# A nanobody against an acidic helix, a greasy pocket and a strand edge

## The site and the starting design

This site poses three chemical problems at once. One helical face is crowded with acidic side chains, a neighboring pocket is lined mostly with nonpolar ones, and beside them a strand offers backbone groups that need hydrogen-bonding partners. A binder has to satisfy all three in one pose.

The target is a DUF3630 family protein from Colwelliaceae, and the binder is a nanobody. Structures and outcomes alike are computed; nothing here was measured.

Target sequence: MNQAILFNDDFQYIDAQSCWCFTGMLSGARITIYIQAPKRDITDALKFELEELIEDYLEDEEPDEDNIIRLTI

Starting nanobody: EVQLLESGGGLVQAGDSLRLSCAASGRTRSIVSMGWFRQAPGKEREFVAAITFIFGTLYYADSVKGRFTISRDNAKNTVYLQMNSLKPEDTAIYYCAAGTVHNSGGVRTEEDLDYWGQGTQVTVSS

Computed backbone of the complex, before any changes:
Amino acid sequence: MNQAILFNDDFQYIDAQSCWCFTGMLSGARITIYIQAPKRDITDALKFELEELIEDYLEDEEPDEDNIIRLTI
Amino acid sequence: EVQLLESGGGLVQAGDSLRLSCAASGRTRSIVSMGWFRQAPGKEREFVAAITFIFGTLYYADSVKGRFTISRDNAKNTVYLQMNSLKPEDTAIYYCAAGTVHNSGGVRTEEDLDYWGQGTQVTVSS
């Protein structure tokens, strides 16, 4: 049985930390994702790219013990 | 799992241009950046240029700014390095490198990159 993350479409950019932040549900747990990256206008294309990145990450990795994923790209 | 194949190296004269290509194959979906490093005889490998895939951010070493241009063919997982106004000091083995989502870091140091090509020689005669 494949466990897929379900994203909450709550993308935001946190200027103080220079990162994107969004969440999803994985196996009943809320996962918080931080991605250190440049600020851009938020578009559907960008959202899909970041979501696809996280889906690929989760094929071989797991969130940390606090249910957080932190990436720099 | 990812193979990088450089091409386009050669012997040219100072002032000439040369275009390097790097094709990625294998498990390429995890690649988030690609770039170029170079190593001259007797020197440490140094950063040249990089491009990130999602944001398209371009990075250049100061020594090549204005002369070298990195670009990417989105359809082929291929990056190019256009090297104009070549100088004897640009003589080196040029290595393609790729960073993946699993090693979330920068693009400028060897530790930031997960995969490396075998290199292609560029020789610029005076």

Both chains are numbered sequentially. In the starting model, binder R27 and R29 in CDR1 formed salt bridges with the acidic helix (target D56, E59 and D60). CDR2 placed F55 in the pocket formed by target W20, A37, P38, R40, L46 and I73, with I54 against E49 and L53. In CDR3, V101 sat on target L53, Y57 and L71, H102 met Y57 and E61, and S104 rested on L71.

## The CDR2 tip and the strand edge

The first design combined three swaps: R to P at position 29, F to L at position 55 and S to A at position 104. They replaced a helix-facing arginine, the pocket phenylalanine and a small polar contact to L71. The combination was predicted to be strongly deleterious, and the starting design stayed the current lead. The model settled on no reliable pose, so new contacts cannot be read. Losing R29's charge and F55's aromatic ring may both have hurt, but the swaps cannot be separated.

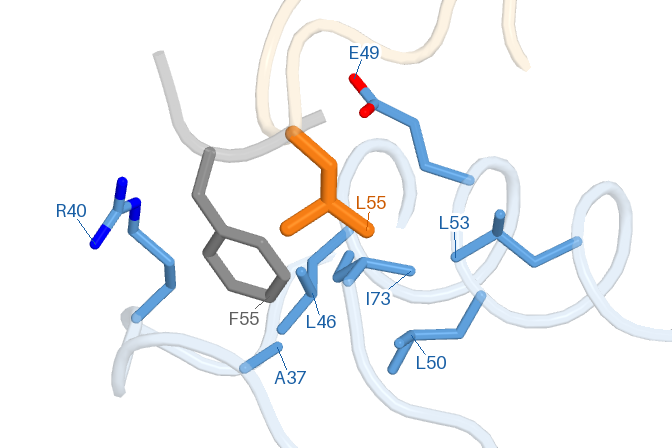
Binder F55L, with the old side chain in gray, the new one in orange and target residues including R40, L46 and I73 in blue. The close-ups each come from a single predicted structure, whose polar contacts are dashed; the text follows the consensus of the predictions, so the two can differ.

Next came a single swap, G to K at position 99 in CDR3, where glycine had no steady contact with the target. Predicted affinity was higher, and K99 was carried forward. Its side chain hydrogen-bonded to the backbone of target T72, while F55's backbone hydrogen bond to R40 disappeared. The likely gain is a polar reach to the strand that glycine, lacking a side chain, could not make.

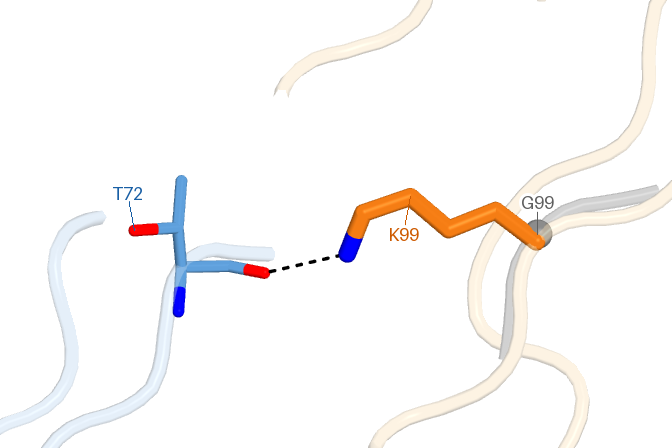
Binder G99K beside target T72.

Three swaps followed: R to F at position 29, I to V at position 54 and F to L at position 55. In the current lead, R29 paired with target D56, I54 lay against E49, L50, L53 and I73, and F55 filled the pocket. Together the swaps were predicted to be severely damaging, so the lead was unchanged. The nanobody adopted a different pose: F29 found no steady partner, V54 moved to R40, A45 and E49, and L55 to L46, E49, L50 and I73. An uncharged ring at 29 cannot replace a salt bridge, though that is only part of a confounded result.

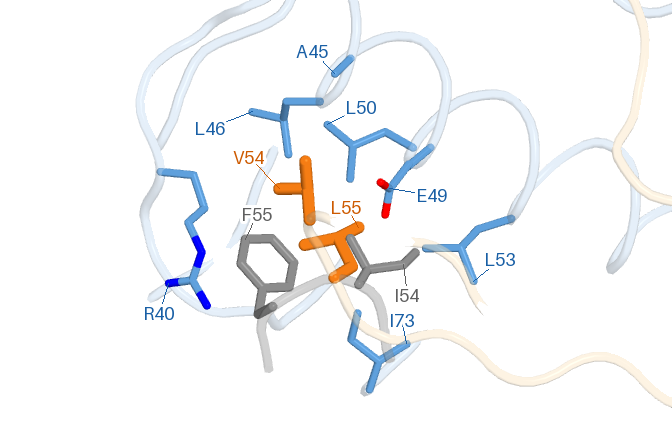
Binder I54V and F55L near target residues including R40, E49, L53 and I73.

S to N at position 104 was then tried alone; the serine had only grazed target T72. This swap was predicted to be neutral, and S104 remained in the lead. Yet N104 gained side-chain hydrogen bonds to the backbone of R70 and T72, a backbone hydrogen bond to T72 and contact with L71, and F55 regained its backbone bond to R40. The contacts do not explain why these additions brought no predicted gain.

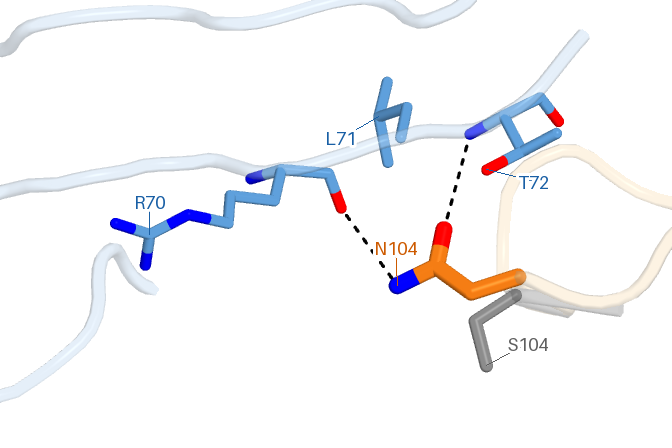
Binder S104N along target R70, L71 and T72.

## Around tyrosine 57

H to F at position 102 was another lone swap. The histidine had rested against target Y57 and E61. Predicted affinity was much lower, and H102 stayed. No dependable pose emerged for F102. A plausible reason is that phenylalanine gives up histidine's polar character beside acidic residues.

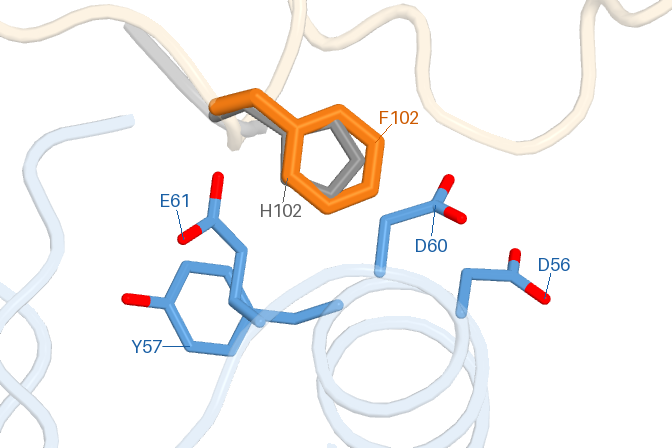
Binder H102F laid onto the earlier design's pose, near target D56, Y57, D60 and E61.

The same H to F at position 102 returned with K to R at position 99 and S to N at position 104. Here K99 held the T72 backbone, H102 lay against Y57 and E61, and S104 brushed T72. The set was predicted to diminish binding, though less drastically than H102F alone, and the lead stood. R99 kept the T72 bond, N104 bonded to the R70 and T72 backbone, and F102 touched Y57, D60 and E61. Contact was not missing, so the nonpolar ring's poor match to acidic neighbors is the likelier problem.

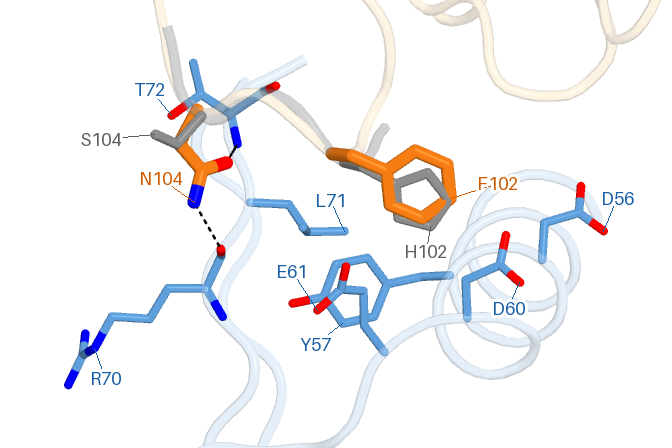
Binder H102F and S104N near target residues including Y57, E61, R70 and T72.

## The pocket and the CDR3 loop

The next design joined F to I at position 55, K to N at position 99 and S to R at position 104. It altered the pocket residue, the lysine bonded to T72's backbone and the serine near T72. It was predicted to be highly deleterious and was set aside. Without a trustworthy pose, the causes remain mixed; isoleucine's lack of an aromatic ring is one candidate.

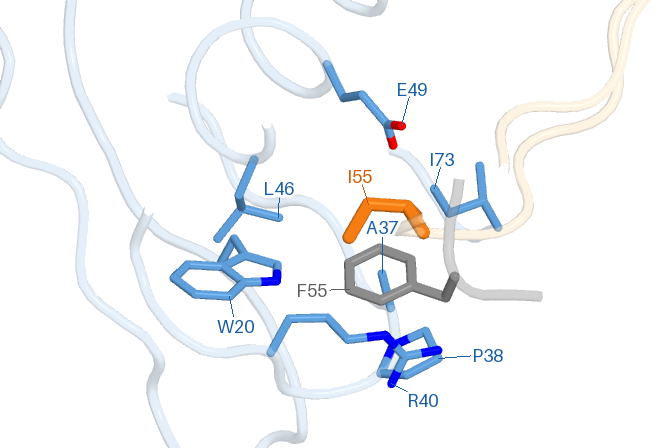
Binder F55I at the pocket formed by target residues including W20, P38, R40 and L46.

Then R to Y at position 29, V to F at position 101 and S to Q at position 104 were combined. R29 had paired with D56, V101 had covered L53, Y57 and L71, and S104 had grazed T72. Binding was predicted to drop sharply, and the lead held. The nanobody moved elsewhere: Y29 had no steady contact, F101 sat on D44, A45 and F48, and Q104 only brushed E55. The larger ring at 101 may not have suited the original site, but the tyrosine also removed a charge.

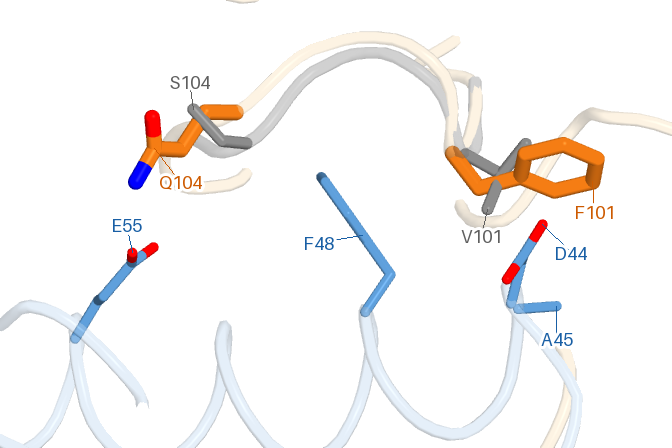
Binder V101F and S104Q in the new pose, with the old binder laid onto it, near target D44, A45, F48 and E55.

Another trio was F to V at position 53, S to N at position 104 and V to P at position 107. Positions 53 and 107 had no steady target contact, and S104 touched T72 only lightly. This design was predicted to be advantageous, and all three swaps entered the lead. N104 again bonded to the backbone of R70 and T72 and lay on L71, while I54 lost its contact with L50. Since S104N alone had been neutral, the gain cannot simply be assigned to it, and the contacts do not reveal what V53 or P107 contributed.

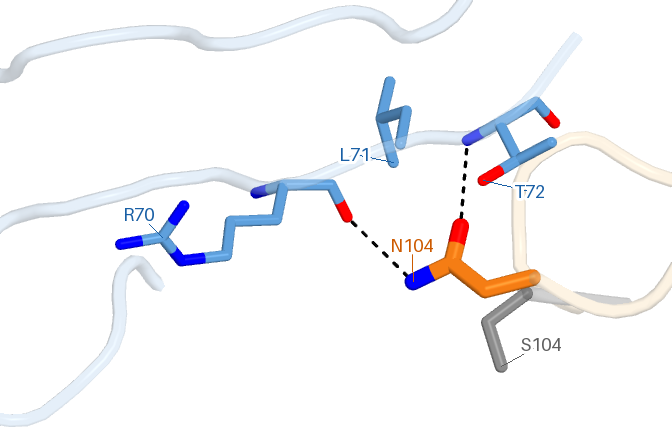
Binder S104N beside target R70, L71 and T72.

F to R at position 55, T to Q at position 57 and V to L at position 101 came next. F55 filled the pocket and had a backbone bond to R40, T57 skimmed P38, and V101 covered L53, Y57 and L71. Predicted affinity was far lower, so none was kept. No pose could be relied on. A positive charge in a largely nonpolar pocket that also contains R40 is a reasonable suspect.

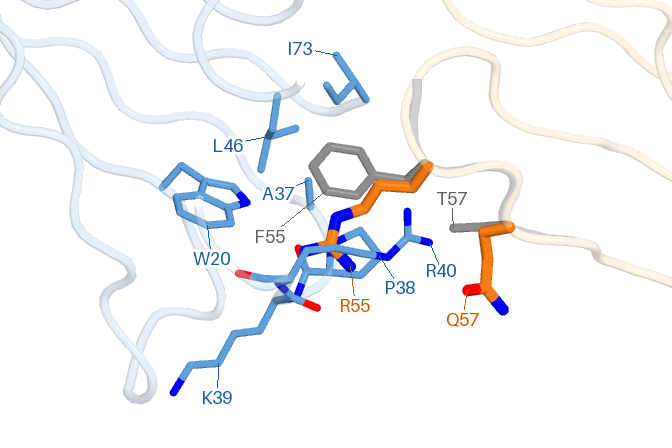
Binder F55R and T57Q laid onto the earlier design's pose, near target residues including W20, P38, R40 and I73.

## The acidic helix

A design with R to I at position 27, F to Y at position 55 and V to Y at position 101 changed all three loops. R27 had bridged E59 and D60; F55 and V101 had held their usual nonpolar contacts. It was predicted to be profoundly deleterious, leaving the lead in place. The pose shifted. I27 contacted nothing steadily, Y55 hydrogen-bonded to W20 and the P38 backbone, and Y101 still met L53, Y57 and L71. S30, H102 and N103 gained hydrogen bonds to D56, T72 and Y57 respectively, but R29's salt bridge, K99's strand bond and H102's contact with Y57 were lost. Fewer charge pairs with the helix probably contributed.

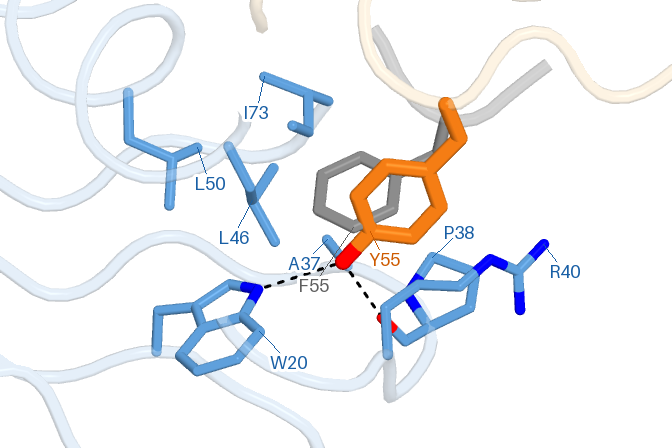
Binder F55Y in the pocket with target residues including W20, P38, R40 and L46.

K to R at position 99, H to R at position 102 and G to D at position 106 were then combined. K99 bonded to T72's backbone, H102 contacted Y57 and E61, and G106 had no steady contact. The result was predicted to boost binding, and all three swaps were carried forward. R99 kept the strand bond. R102 formed salt bridges with D56 and D60, bonded to D56's backbone and lay against Y57. R27 also gained D56, and V32 reached L53, while R29 lost D56. Added positive charge facing the acidic helix is the likely benefit, though the swaps were not separated and D106 touched nothing steadily.

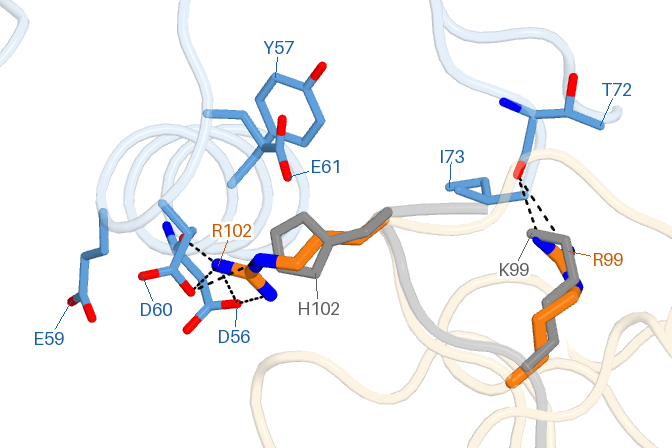
Binder K99R and H102R near target residues including D56, Y57, D60 and T72.

S to Y at position 30, I to D at position 54 and R to H at position 99 followed. S30 had skimmed D56, I54 had contacted E49 and made a backbone bond to R40, and R99 had held T72's backbone. This trio was predicted to be extremely damaging and was not adopted. The pose was too uncertain to interpret. Placing a negative charge at 54, near E49, is one likely liability.

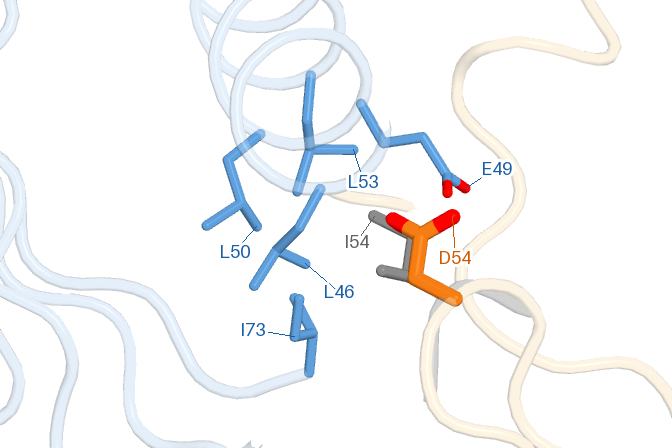
Binder I54D laid onto the earlier design's pose, near target residues including L46, E49, L53 and I73.

## Helix, pocket and strand together

Next were R to K at position 27, F to Y at position 55 and N to L at position 104. R27 had engaged D56, E59 and D60, F55 the pocket, and N104 the strand backbone. Predicted binding fell heavily, and the lead survived. K27 kept E59 and D60 but lost D56. Y55 bonded to W20 and P38's backbone, and L104 touched only R70 and L71. R29 regained D56, but V32 lost L53 and I73, and R102 lost its bond to D56's backbone. Leucine's inability to hydrogen-bond through its side chain may explain part of the loss.

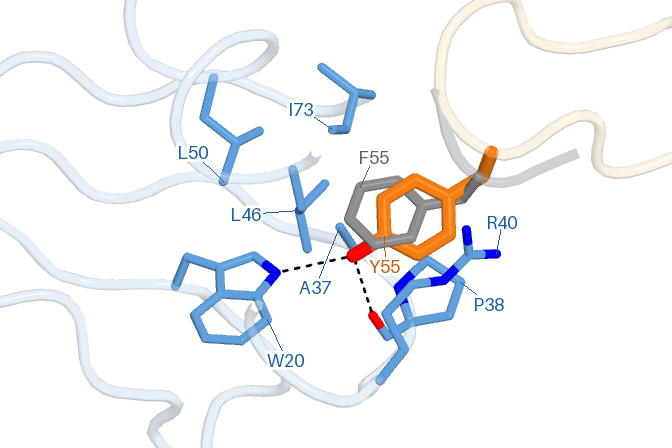
Binder F55Y near target residues including W20, P38, R40 and I73.

S to F at position 30, R to S at position 99 and R to V at position 102 were tested together. S30 had skimmed D56, R99 had held T72's backbone, and R102 had bridged D56 and D60. The design was predicted to be deleterious, by a clear but not extreme margin, and was dropped. F30 met D56, S99 had no steady partner, and V102 touched only E61. R29 regained D56, while R27 lost it. Removing two positive charges near an acidic surface is the simplest explanation.

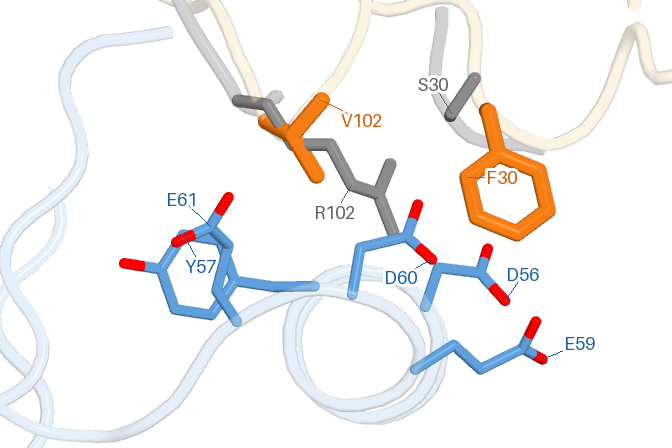
Binder S30F and R102V near target D56, Y57, E59, D60 and E61.

R to I at position 99 isolated the arginine that bonded to T72's backbone. Predicted affinity was lower, and R99 stayed. I99 had no steady contact; V32 also lost L53, and R102 lost both its interactions with D56. An isoleucine side chain can neither hydrogen-bond to the strand nor supply charge.

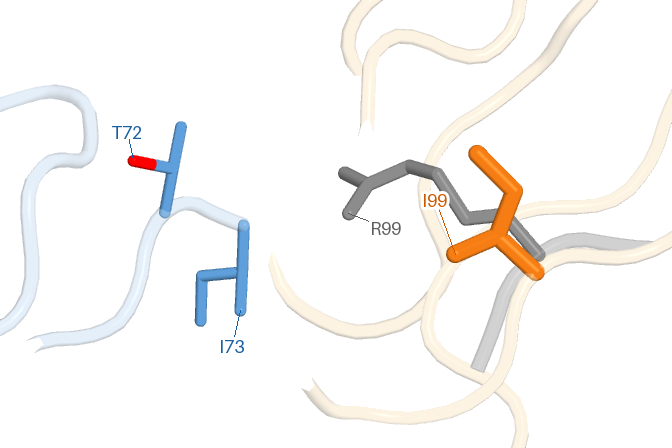
Binder R99I near target T72 and I73.

The next design carried R to N at position 29, I to L at position 54 and V to A at position 101. R29 had bridged target E52, I54 had contacted E49 with a backbone bond to R40, and V101 had covered L53, Y57 and L71. It was predicted to be drastically worse and was rejected. N29 only skimmed D56, L54 kept E49 but not the R40 bond, and A101 kept only L71. Binder T52 gained I73, but R27 lost D56 and V32 lost L53. Alanine's smaller side chain and the missing charge at 29 both plausibly mattered.

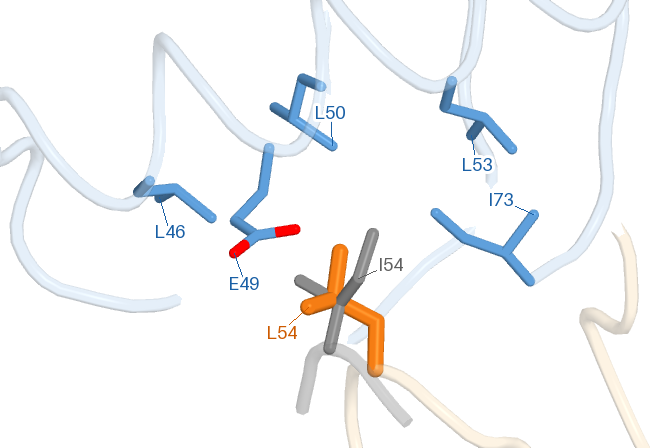
Binder I54L near target residues including L46, E49, L50 and L53.

The overall best was therefore the design that introduced R99, R102 and D106 on top of V53, N104 and P107. Its predicted binding was far better than that of the starting design.

Final nanobody: EVQLLESGGGLVQAGDSLRLSCAASGRTRSIVSMGWFRQAPGKEREFVAAITVIFGTLYYADSVKGRFTISRDNAKNTVYLQMNSLKPEDTAIYYCAARTVRNNGDPRTEEDLDYWGQGTQVTVSS

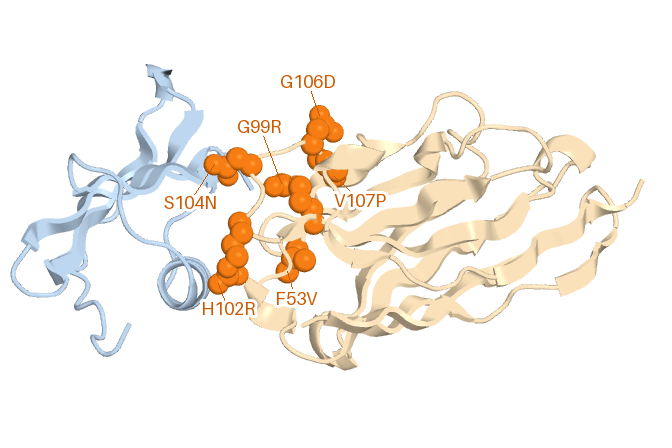
The whole final complex, with the target in pale blue, the binder in pale orange and the side chains that differ from the start shown as orange spheres.

## What this target wants from a binder

The predictions favor positive charge facing the acidic helix. R27, R29 and R102 filled that role in the final model, and designs that replaced any of them were predicted to be worse, though always alongside other swaps. At 102, the clearest warning is against phenylalanine, which was damaging even alone.

Position 99 favors a long, positively charged side chain that can reach T72's backbone: gaining lysine helped by itself, and replacing arginine with isoleucine hurt by itself. Whether arginine is better than lysine there was never isolated. Asparagine at 104 suits the strand's backbone, but its contacts alone brought no predicted gain.

For the pocket, phenylalanine at 55 remains the safest choice. Leucine, isoleucine, arginine and tyrosine all appeared in strongly unfavorable combinations, although none was tested alone. The same caution supports keeping valine at 101 and isoleucine at 54. Best avoided are negative charge near E49, nonpolar replacements for the helix-facing arginines, and credit for V53, D106 or P107 individually, since none had a steady target contact that would explain a benefit.